# Antibody substitutions against ferrous iron transport protein A

The target is ferrous iron transport protein A from Bacillota.

Target sequence: MELTALPIGESAIITGLKAKGSTRRRLLDLGMIPTTTVEAVRKSPAGDPVAYEVRGTIIALRSEESRLISVRQ

Starting Fv, with heavy (H:) and light (L:) chains each numbered sequentially: VH: EVQLVQSGAEVKKPGESLKISCKGSGYTFIDLYVAWVRQMPGKGLEWMGMILLLLGATRYSPSFQGQVTISADKSITTAYLQWSSLKASDTAMYYCARMDGEDGPWLDYWGQGTLVTVSS VL: DIVMTQTPLSSPVTLGQPASISCRSSQSLQDSEGNNYLSWLQQRPGQPPRLLIYKGSNRFSGVPDRFSGSGAGTDFTLKISRVEAEDVGVYYCMQTFEIPQTFGGGTKVEIK

In silico complex, binder last:
């Protein structure tokens, strides 16, 4: 499934990145690495971006970014 | 075409150090994992650990944590497996394999293997 | 770690007849969407392992359709519909659900 679909308060394991080029490298540098656990922590008041916890760090992603990250539960 | 080419066979004595290599080719894939797998003579397969070449990020099987060092040189798309002090029990075939980072199959392409023989 | 138990240890098969290999995991390999994180590898004599099946039932590129994977959760099967001489070797199941990845003990397929 896409990371965007992960409900707040739930965790998943990153299985891959659909992102290409500089976006892919940025997501990897932020810690969105295959085999890593990610948790959806909270939505912003507007509903986007969403805060995710990965490798002990909080990262805000917009839906156009988070839909490029494949996860599983 | 994707290829993983490993360094040649090694004959070593206990206590010696060793570093073997796995070079990827066929496209730049520094943003993929390379895994190392051991096969002891006449035995099955054992996953040792992996490295993401881009970041040098490593994950080890608990059985191999502290026993080997996995490293990479991303500029030449090469992963390494290293022992500081070999034991006779390290005699085995060692394979490298890659993991597709696009939600693809894991361990989809394998190197040819490197035979390591450690004997006194 | 997820323990993978593979049976039989050896499967002598008459050429042209089917073979069936079973793999059982110590915990479910199925995700919330029903995907099964189980792969099958073939190792021909003197060769490196080769991916046959991933995610339970998907044939990898270049794998003949006589190879099929089935099962779900904790119980999986690899079938070869008509064994050929080139199918001799050791077959391994492998879970790709968590790190460390773990393998079954292998099943030797040989022509009798």

All structures and binding effects described here are computed, not measured.

## Heavy CDR3 and the surrounding loops

H:D103 hydrogen-bonds to target T15 and rests against T15 and S70, while H:I30 grazes target R25. What do H:I30Q and H:D103L do together?

Prediction: The design binds worse in the model, so the start remains the incumbent, the best design so far. No reliable pose emerges. Leucine cannot make aspartate's hydrogen bond, though either substitution could be responsible.

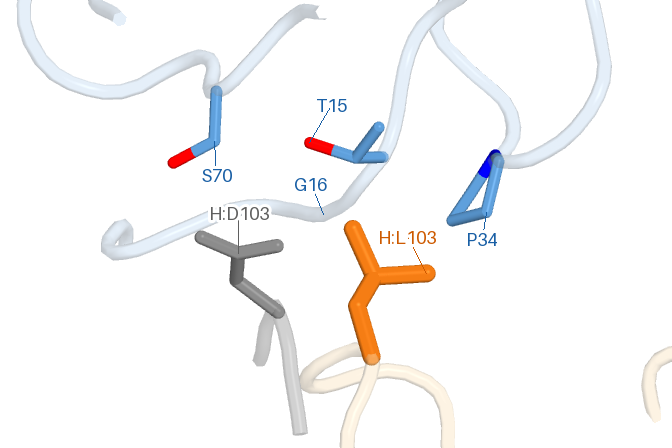
H:D103L near target T15 and S70, with the old side chain gray, the new one orange and target residues blue. These views use one predicted model apiece and draw its polar contacts as dashes; a bond that most other predictions lack is treated as absent in the text.

L:E33 lies against target M1 and hydrogen-bonds to its backbone. How does L:E33I fare?

Prediction: The modelled interaction is about the same, and the incumbent stays. Isoleucine keeps the packing without the hydrogen bond, suggesting that this bond adds little.

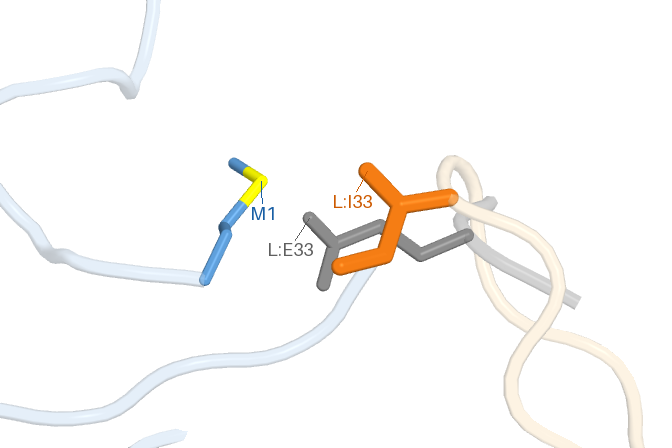
L:E33I beside target M1.

H:R59 hydrogen-bonds to target T35, and H:G101 pairs backbone to backbone with target L17. What follows from H:R59Y with H:G101I?

Prediction: The modelled interface deteriorates, and both are dropped. The pose is uncertain. A branched side chain may crowd the close backbone approach, or the arginine may be missed.

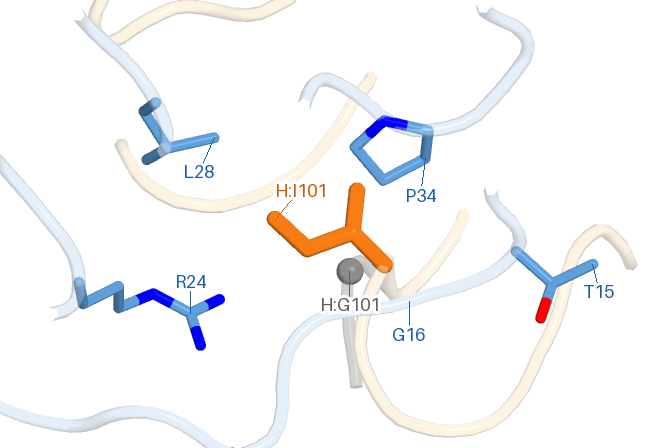
H:G101I among target G16, R24 and P34.

H:E102 forms a salt bridge with target K20, and L:E98 just reaches target R72. What about H:E102Y with L:E98Q?

Prediction: This pair is predicted to bind worse and is set aside. Each substitution removes a negative charge, but without a dependable pose the cause stays open.

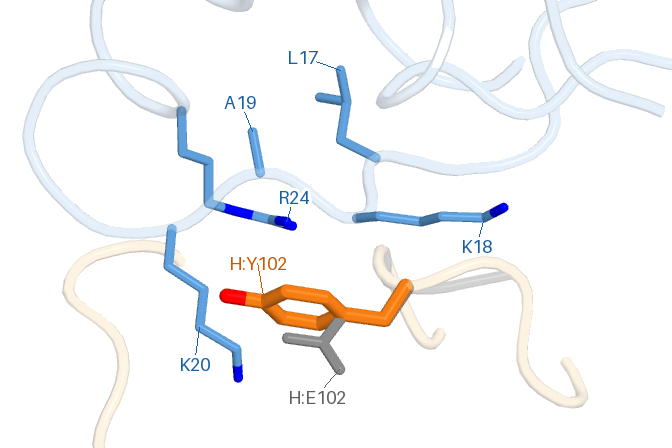
H:E102Y near target K18, K20 and R24.

L:Y37 leans on target R72. What does L:Y37Q do?

Prediction: The modelled interaction gets far weaker, so tyrosine stays. The complex cannot be placed confidently. The ring probably offers arginine a broad, flat surface that glutamine cannot replace.

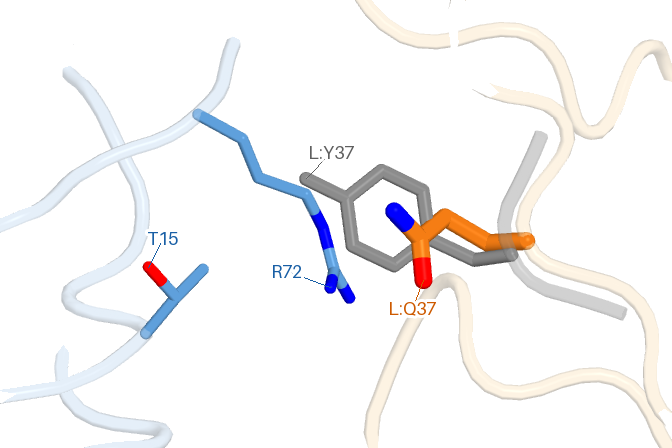
L:Y37Q near target T15 and R72.

## The target's helix and its neighbours

H:D31 packs against target R24 and forms a salt bridge with it, while H:L32 only brushes it. What happens with H:D31E and H:L32E?

Prediction: The modelled interface improves greatly, and this pair enters the incumbent. H:E31 bridges both target R24 and R25 and packs against them and L28. H:E32 still only brushes R24, while H:E102 gains contact with target L17. Glutamate's extra reach plausibly suits this basic helix, although the round does not separate the substitutions.

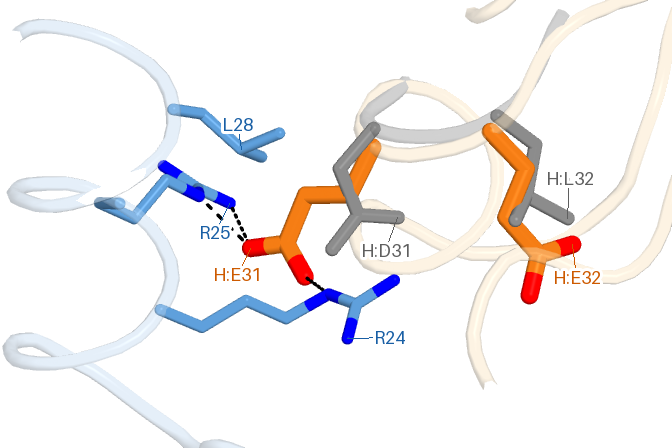
H:D31E and H:L32E facing target R24, R25 and L28.

H:Y33 covers target I33 and P34 and hydrogen-bonds to the P34 backbone; H:L54 rests on target R25 and L28. How do H:Y33P and H:L54V fare?

Prediction: Binding is expected to be worse, and neither is kept. H:P33 makes no lasting contact, H:V54 shifts to target L28 and D29, and H:E31 loses its R25 bridge. H:E32 gains a bridge to target R24, apparently too little to offset the disturbed fit.

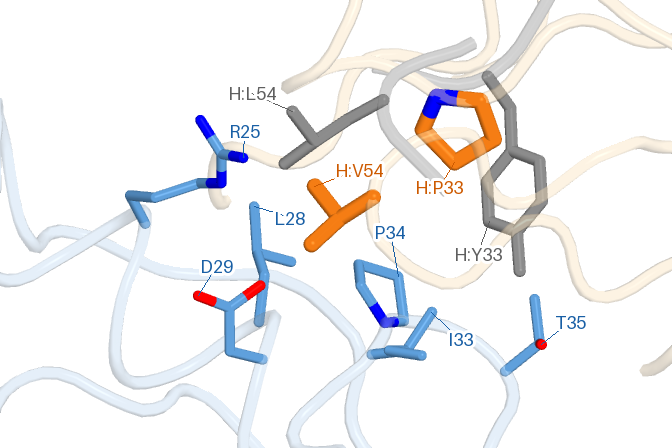
H:L54V and H:Y33P with target R25, L28, D29, I33 and P34.

H:G101 makes backbone hydrogen bonds to target L17 and R24; L:F97 holds target R72 through packing and a backbone hydrogen bond. What comes of H:G101E with L:F97W?

Prediction: The modelled interaction gets much weaker, leaving the incumbent unchanged. H:E101 keeps the L17 bond and forms a salt bridge with R24, and tryptophan retains the R72 contacts. However, H:E31, H:E102 and H:D103 lose packing against target L28, L17 and T15, respectively. Added bulk may displace these neighbours.

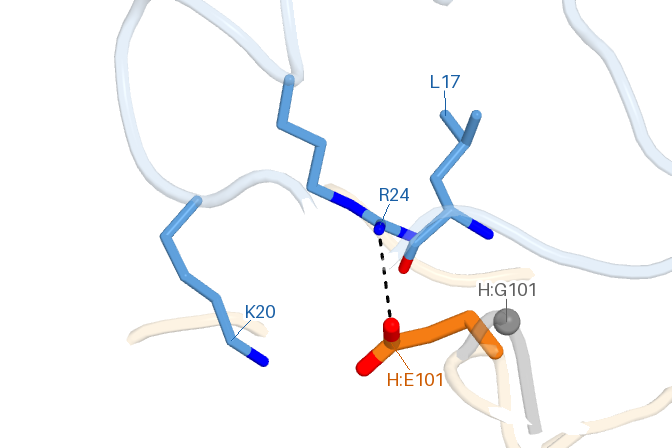
H:G101E near target L17, K20 and R24.

## Heavy CDR2 and the light-chain contacts

H:A57 has no stable target contact, and L:S32 sits against target Q73. What is the effect of H:A57V with L:S32T?

Prediction: The design is predicted to bind better, and both carry forward. Valine reaches target I33, while threonine keeps the Q73 packing and adds a hydrogen bond between the backbones. Either modest enlargement may tighten the fit.

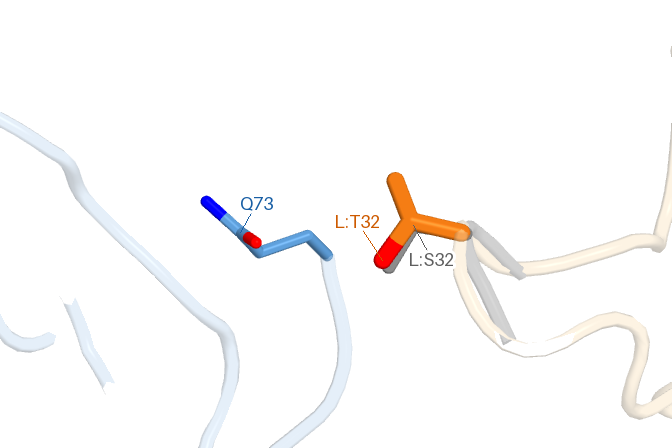
L:S32T beside target Q73.

H:L54 contacts target R25 and L28. What does H:L54G change?

Prediction: The modelled interface deteriorates, so leucine remains. Glycine makes no steady contact, probably leaving the helix's nonpolar surface less covered.

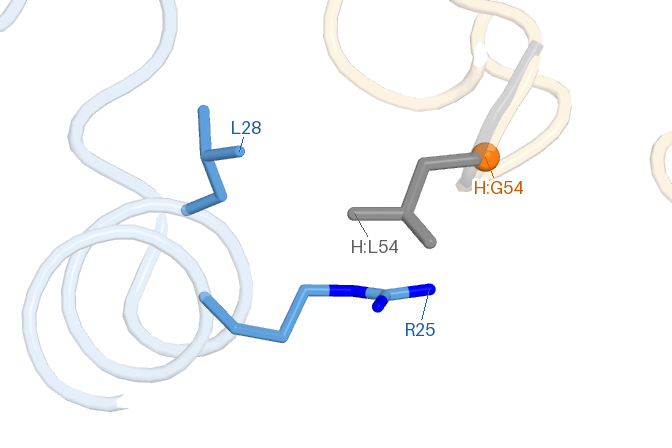
H:L54G opposite target R25 and L28.

L:F97 meets target R72 with both packing and a backbone hydrogen bond. How does L:F97P fare?

Prediction: Far worse binding is predicted, and the incumbent stands. Proline touches target I13 and R72, but the hydrogen bond disappears. Its ring may constrain the backbone into an unsuitable shape.

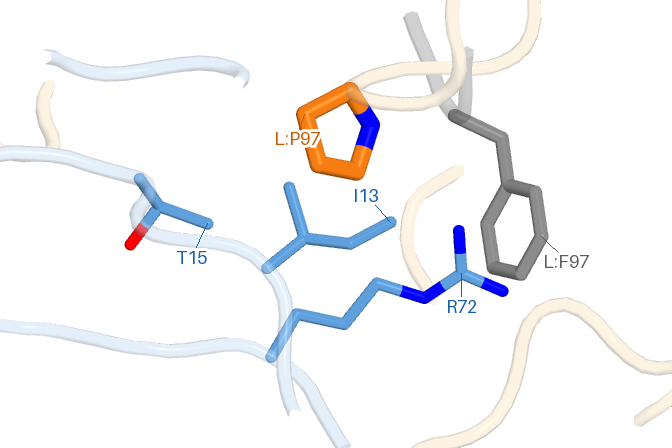
L:F97P near target I13 and R72.

H:Y27 skims target R25, and H:L52 lies against target I33. What follows from H:Y27L with H:L52M?

Prediction: The modelled interaction gets weaker, and both are discarded. H:L27 has no persistent contact, while methionine still meets I33. These small contact changes do not explain the result.

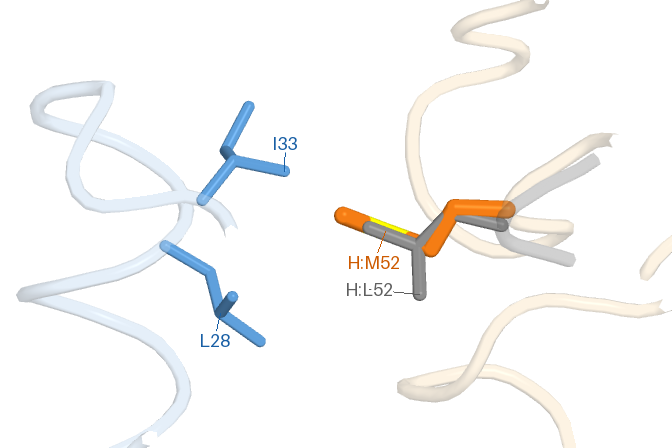
H:L52M near target L28 and I33.

## The CDR3 loops

In the incumbent, H:Y33 packs against target P34 and bonds to its backbone, while H:E102 lightly touches target G16, L17 and R24. What do H:Y33S and H:E102Y do?

Prediction: The modelled interface holds about level, and the incumbent stays. Serine loses the P34 contacts, but H:Y102 packs against target K18 and R24 and hydrogen-bonds to R24. H:E31 and H:L55 also gain packing on the helix, so gains may balance losses.

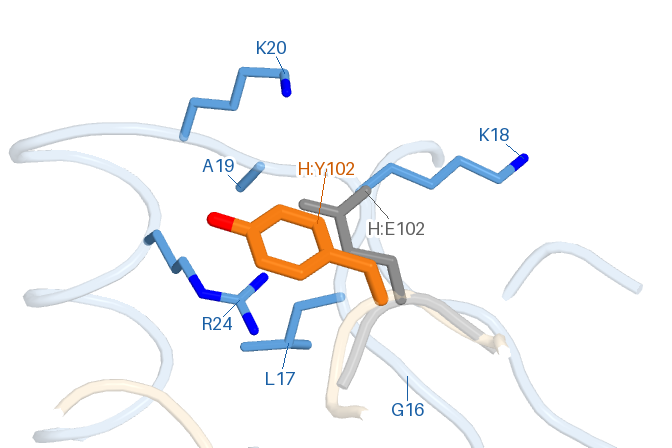
H:E102Y among target L17, K18 and R24.

L:E98 makes only glancing contact with target R72. What does L:E98Q do alone?

Prediction: The modelled interaction gets stronger, and glutamine joins the incumbent. Its contact remains marginal and offers no explanation. The earlier setback alongside H:E102Y may therefore reflect that partner or the different background.

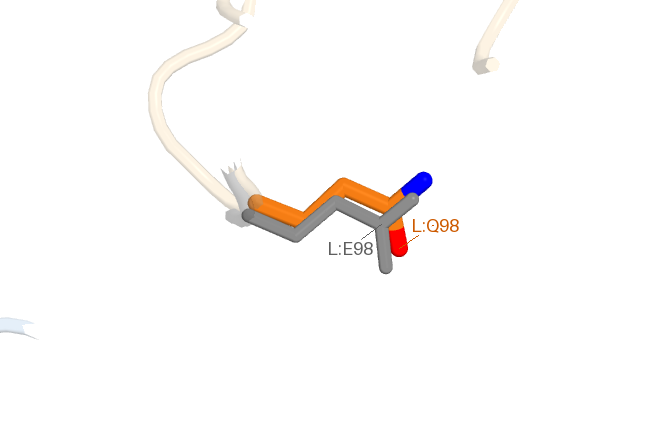
L:E98Q, with no target residue close enough to draw.

The H:G101 backbone still bonds to target L17 and R24, and L:F97 still holds target R72. What happens with H:G101H and L:F97D?

Prediction: The modelled interface deteriorates sharply, and neither is retained. Aspartate keeps the R72 backbone bond but trades packing for a salt bridge. Histidine keeps the L17 bond, loses the R24 bond and meets target P34, while H:D103 lets go of target T15 and S70. Crowding in heavy CDR3, lost R72 packing or both could be responsible.

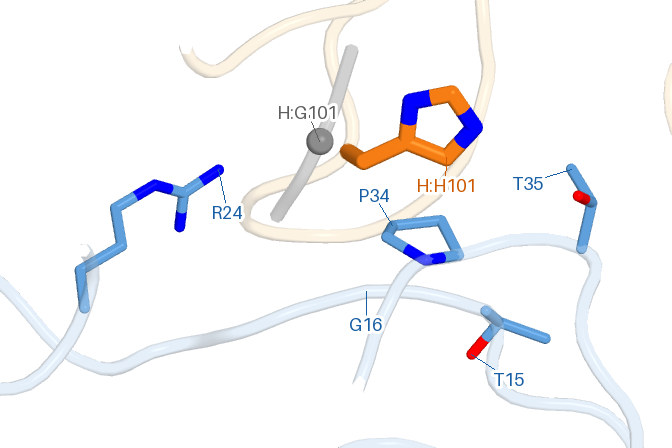
H:G101H near target T15, R24 and P34.

## Around the target's arginines

H:L53 has no regular contact with the target. What does H:L53P do?

Prediction: Better binding is predicted, and proline carries forward. It makes no steady contact either, but H:I30 now packs against target R25 and H:E32 forms a salt bridge with target R24. Proline may shape its loop in a way that positions neighbouring CDR1.

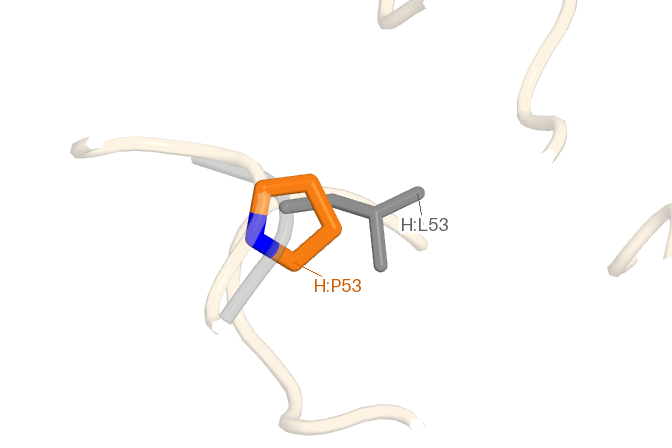
H:L53P, with no target residue near enough to show.

H:E31 bridges target R24 and R25 and rests against R25 and L28. How does H:E31I fare?

Prediction: The modelled interaction gets far weaker, so glutamate stays. Isoleucine packs against R24 and L28 and bonds to R24 through its backbone, but both salt bridges vanish, as does packing by H:I30 and H:V57. Nonpolar contact seems a poor replacement for charge here.

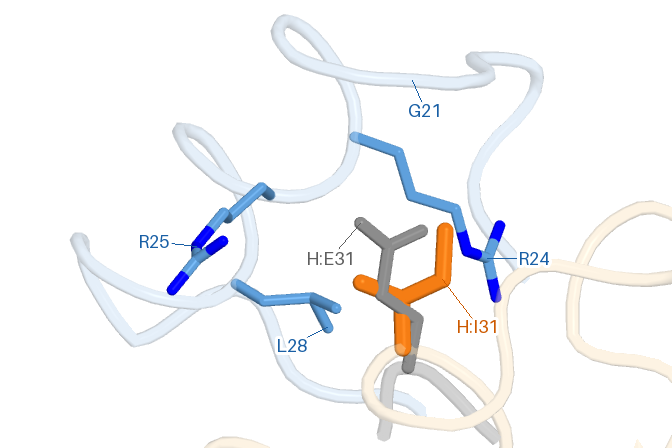
H:E31I facing target R24, R25 and L28.

L:F97 supplies packing and a backbone hydrogen bond to target R72. What about L:F97L?

Prediction: Computed binding is essentially unchanged, and phenylalanine is retained. Leucine preserves both contacts, suggesting that this position does not require an aromatic ring.

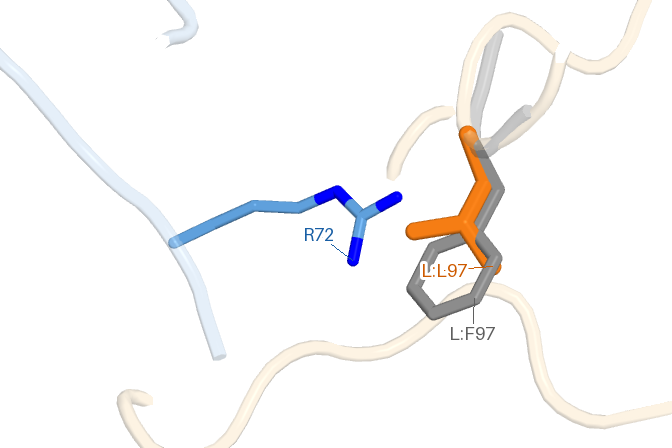
L:F97L beside target R72.

## The whole interface

The best design carries H:D31E, H:L32E, H:L53P, H:A57V, L:S32T and L:E98Q. It is predicted to bind far better than the start, with a confidently modelled interface.

Final sequence: VH: EVQLVQSGAEVKKPGESLKISCKGSGYTFIEEYVAWVRQMPGKGLEWMGMILPLLGVTRYSPSFQGQVTISADKSITTAYLQWSSLKASDTAMYYCARMDGEDGPWLDYWGQGTLVTVSS VL: DIVMTQTPLSSPVTLGQPASISCRSSQSLQDTEGNNYLSWLQQRPGQPPRLLIYKGSNRFSGVPDRFSGSGAGTDFTLKISRVEAEDVGVYYCMQTFQIPQTFGGGTKVEIK

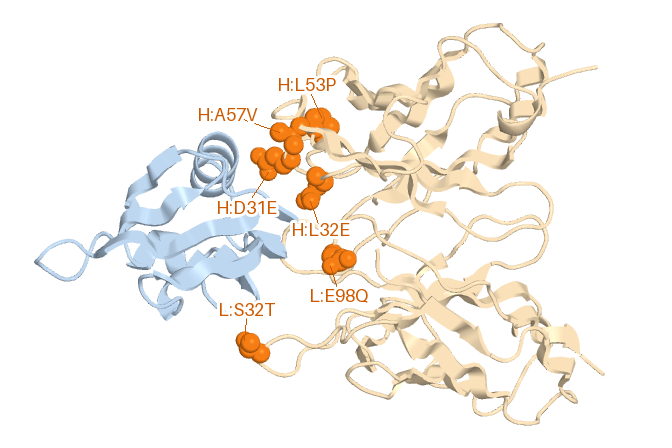
The final complex, with the target pale blue, the binder pale orange and side chains that differ from the start as orange spheres.

The predictions favor glutamates facing target R24 and R25, most clearly at H:31, supported by proline at H:53. They favor nonpolar cover nearby, with H:L54 on the target's helix and H:L52, H:L55 and H:V57 around target I33. Target R72 is best served by tyrosine at L:37 and by phenylalanine or leucine at L:97 with its backbone bond intact, while L:T32 pairs with target Q73. Glutamine is preferred to glutamate at L:98.

On the evidence of paired substitutions only, the predictions also favor keeping glycine at H:101 against target L17 and aspartate at H:103 against target T15. They argue against bulk at H:101, proline at L:97, removing the H:54 side chain, and giving up the L:37 ring or the H:31 charge.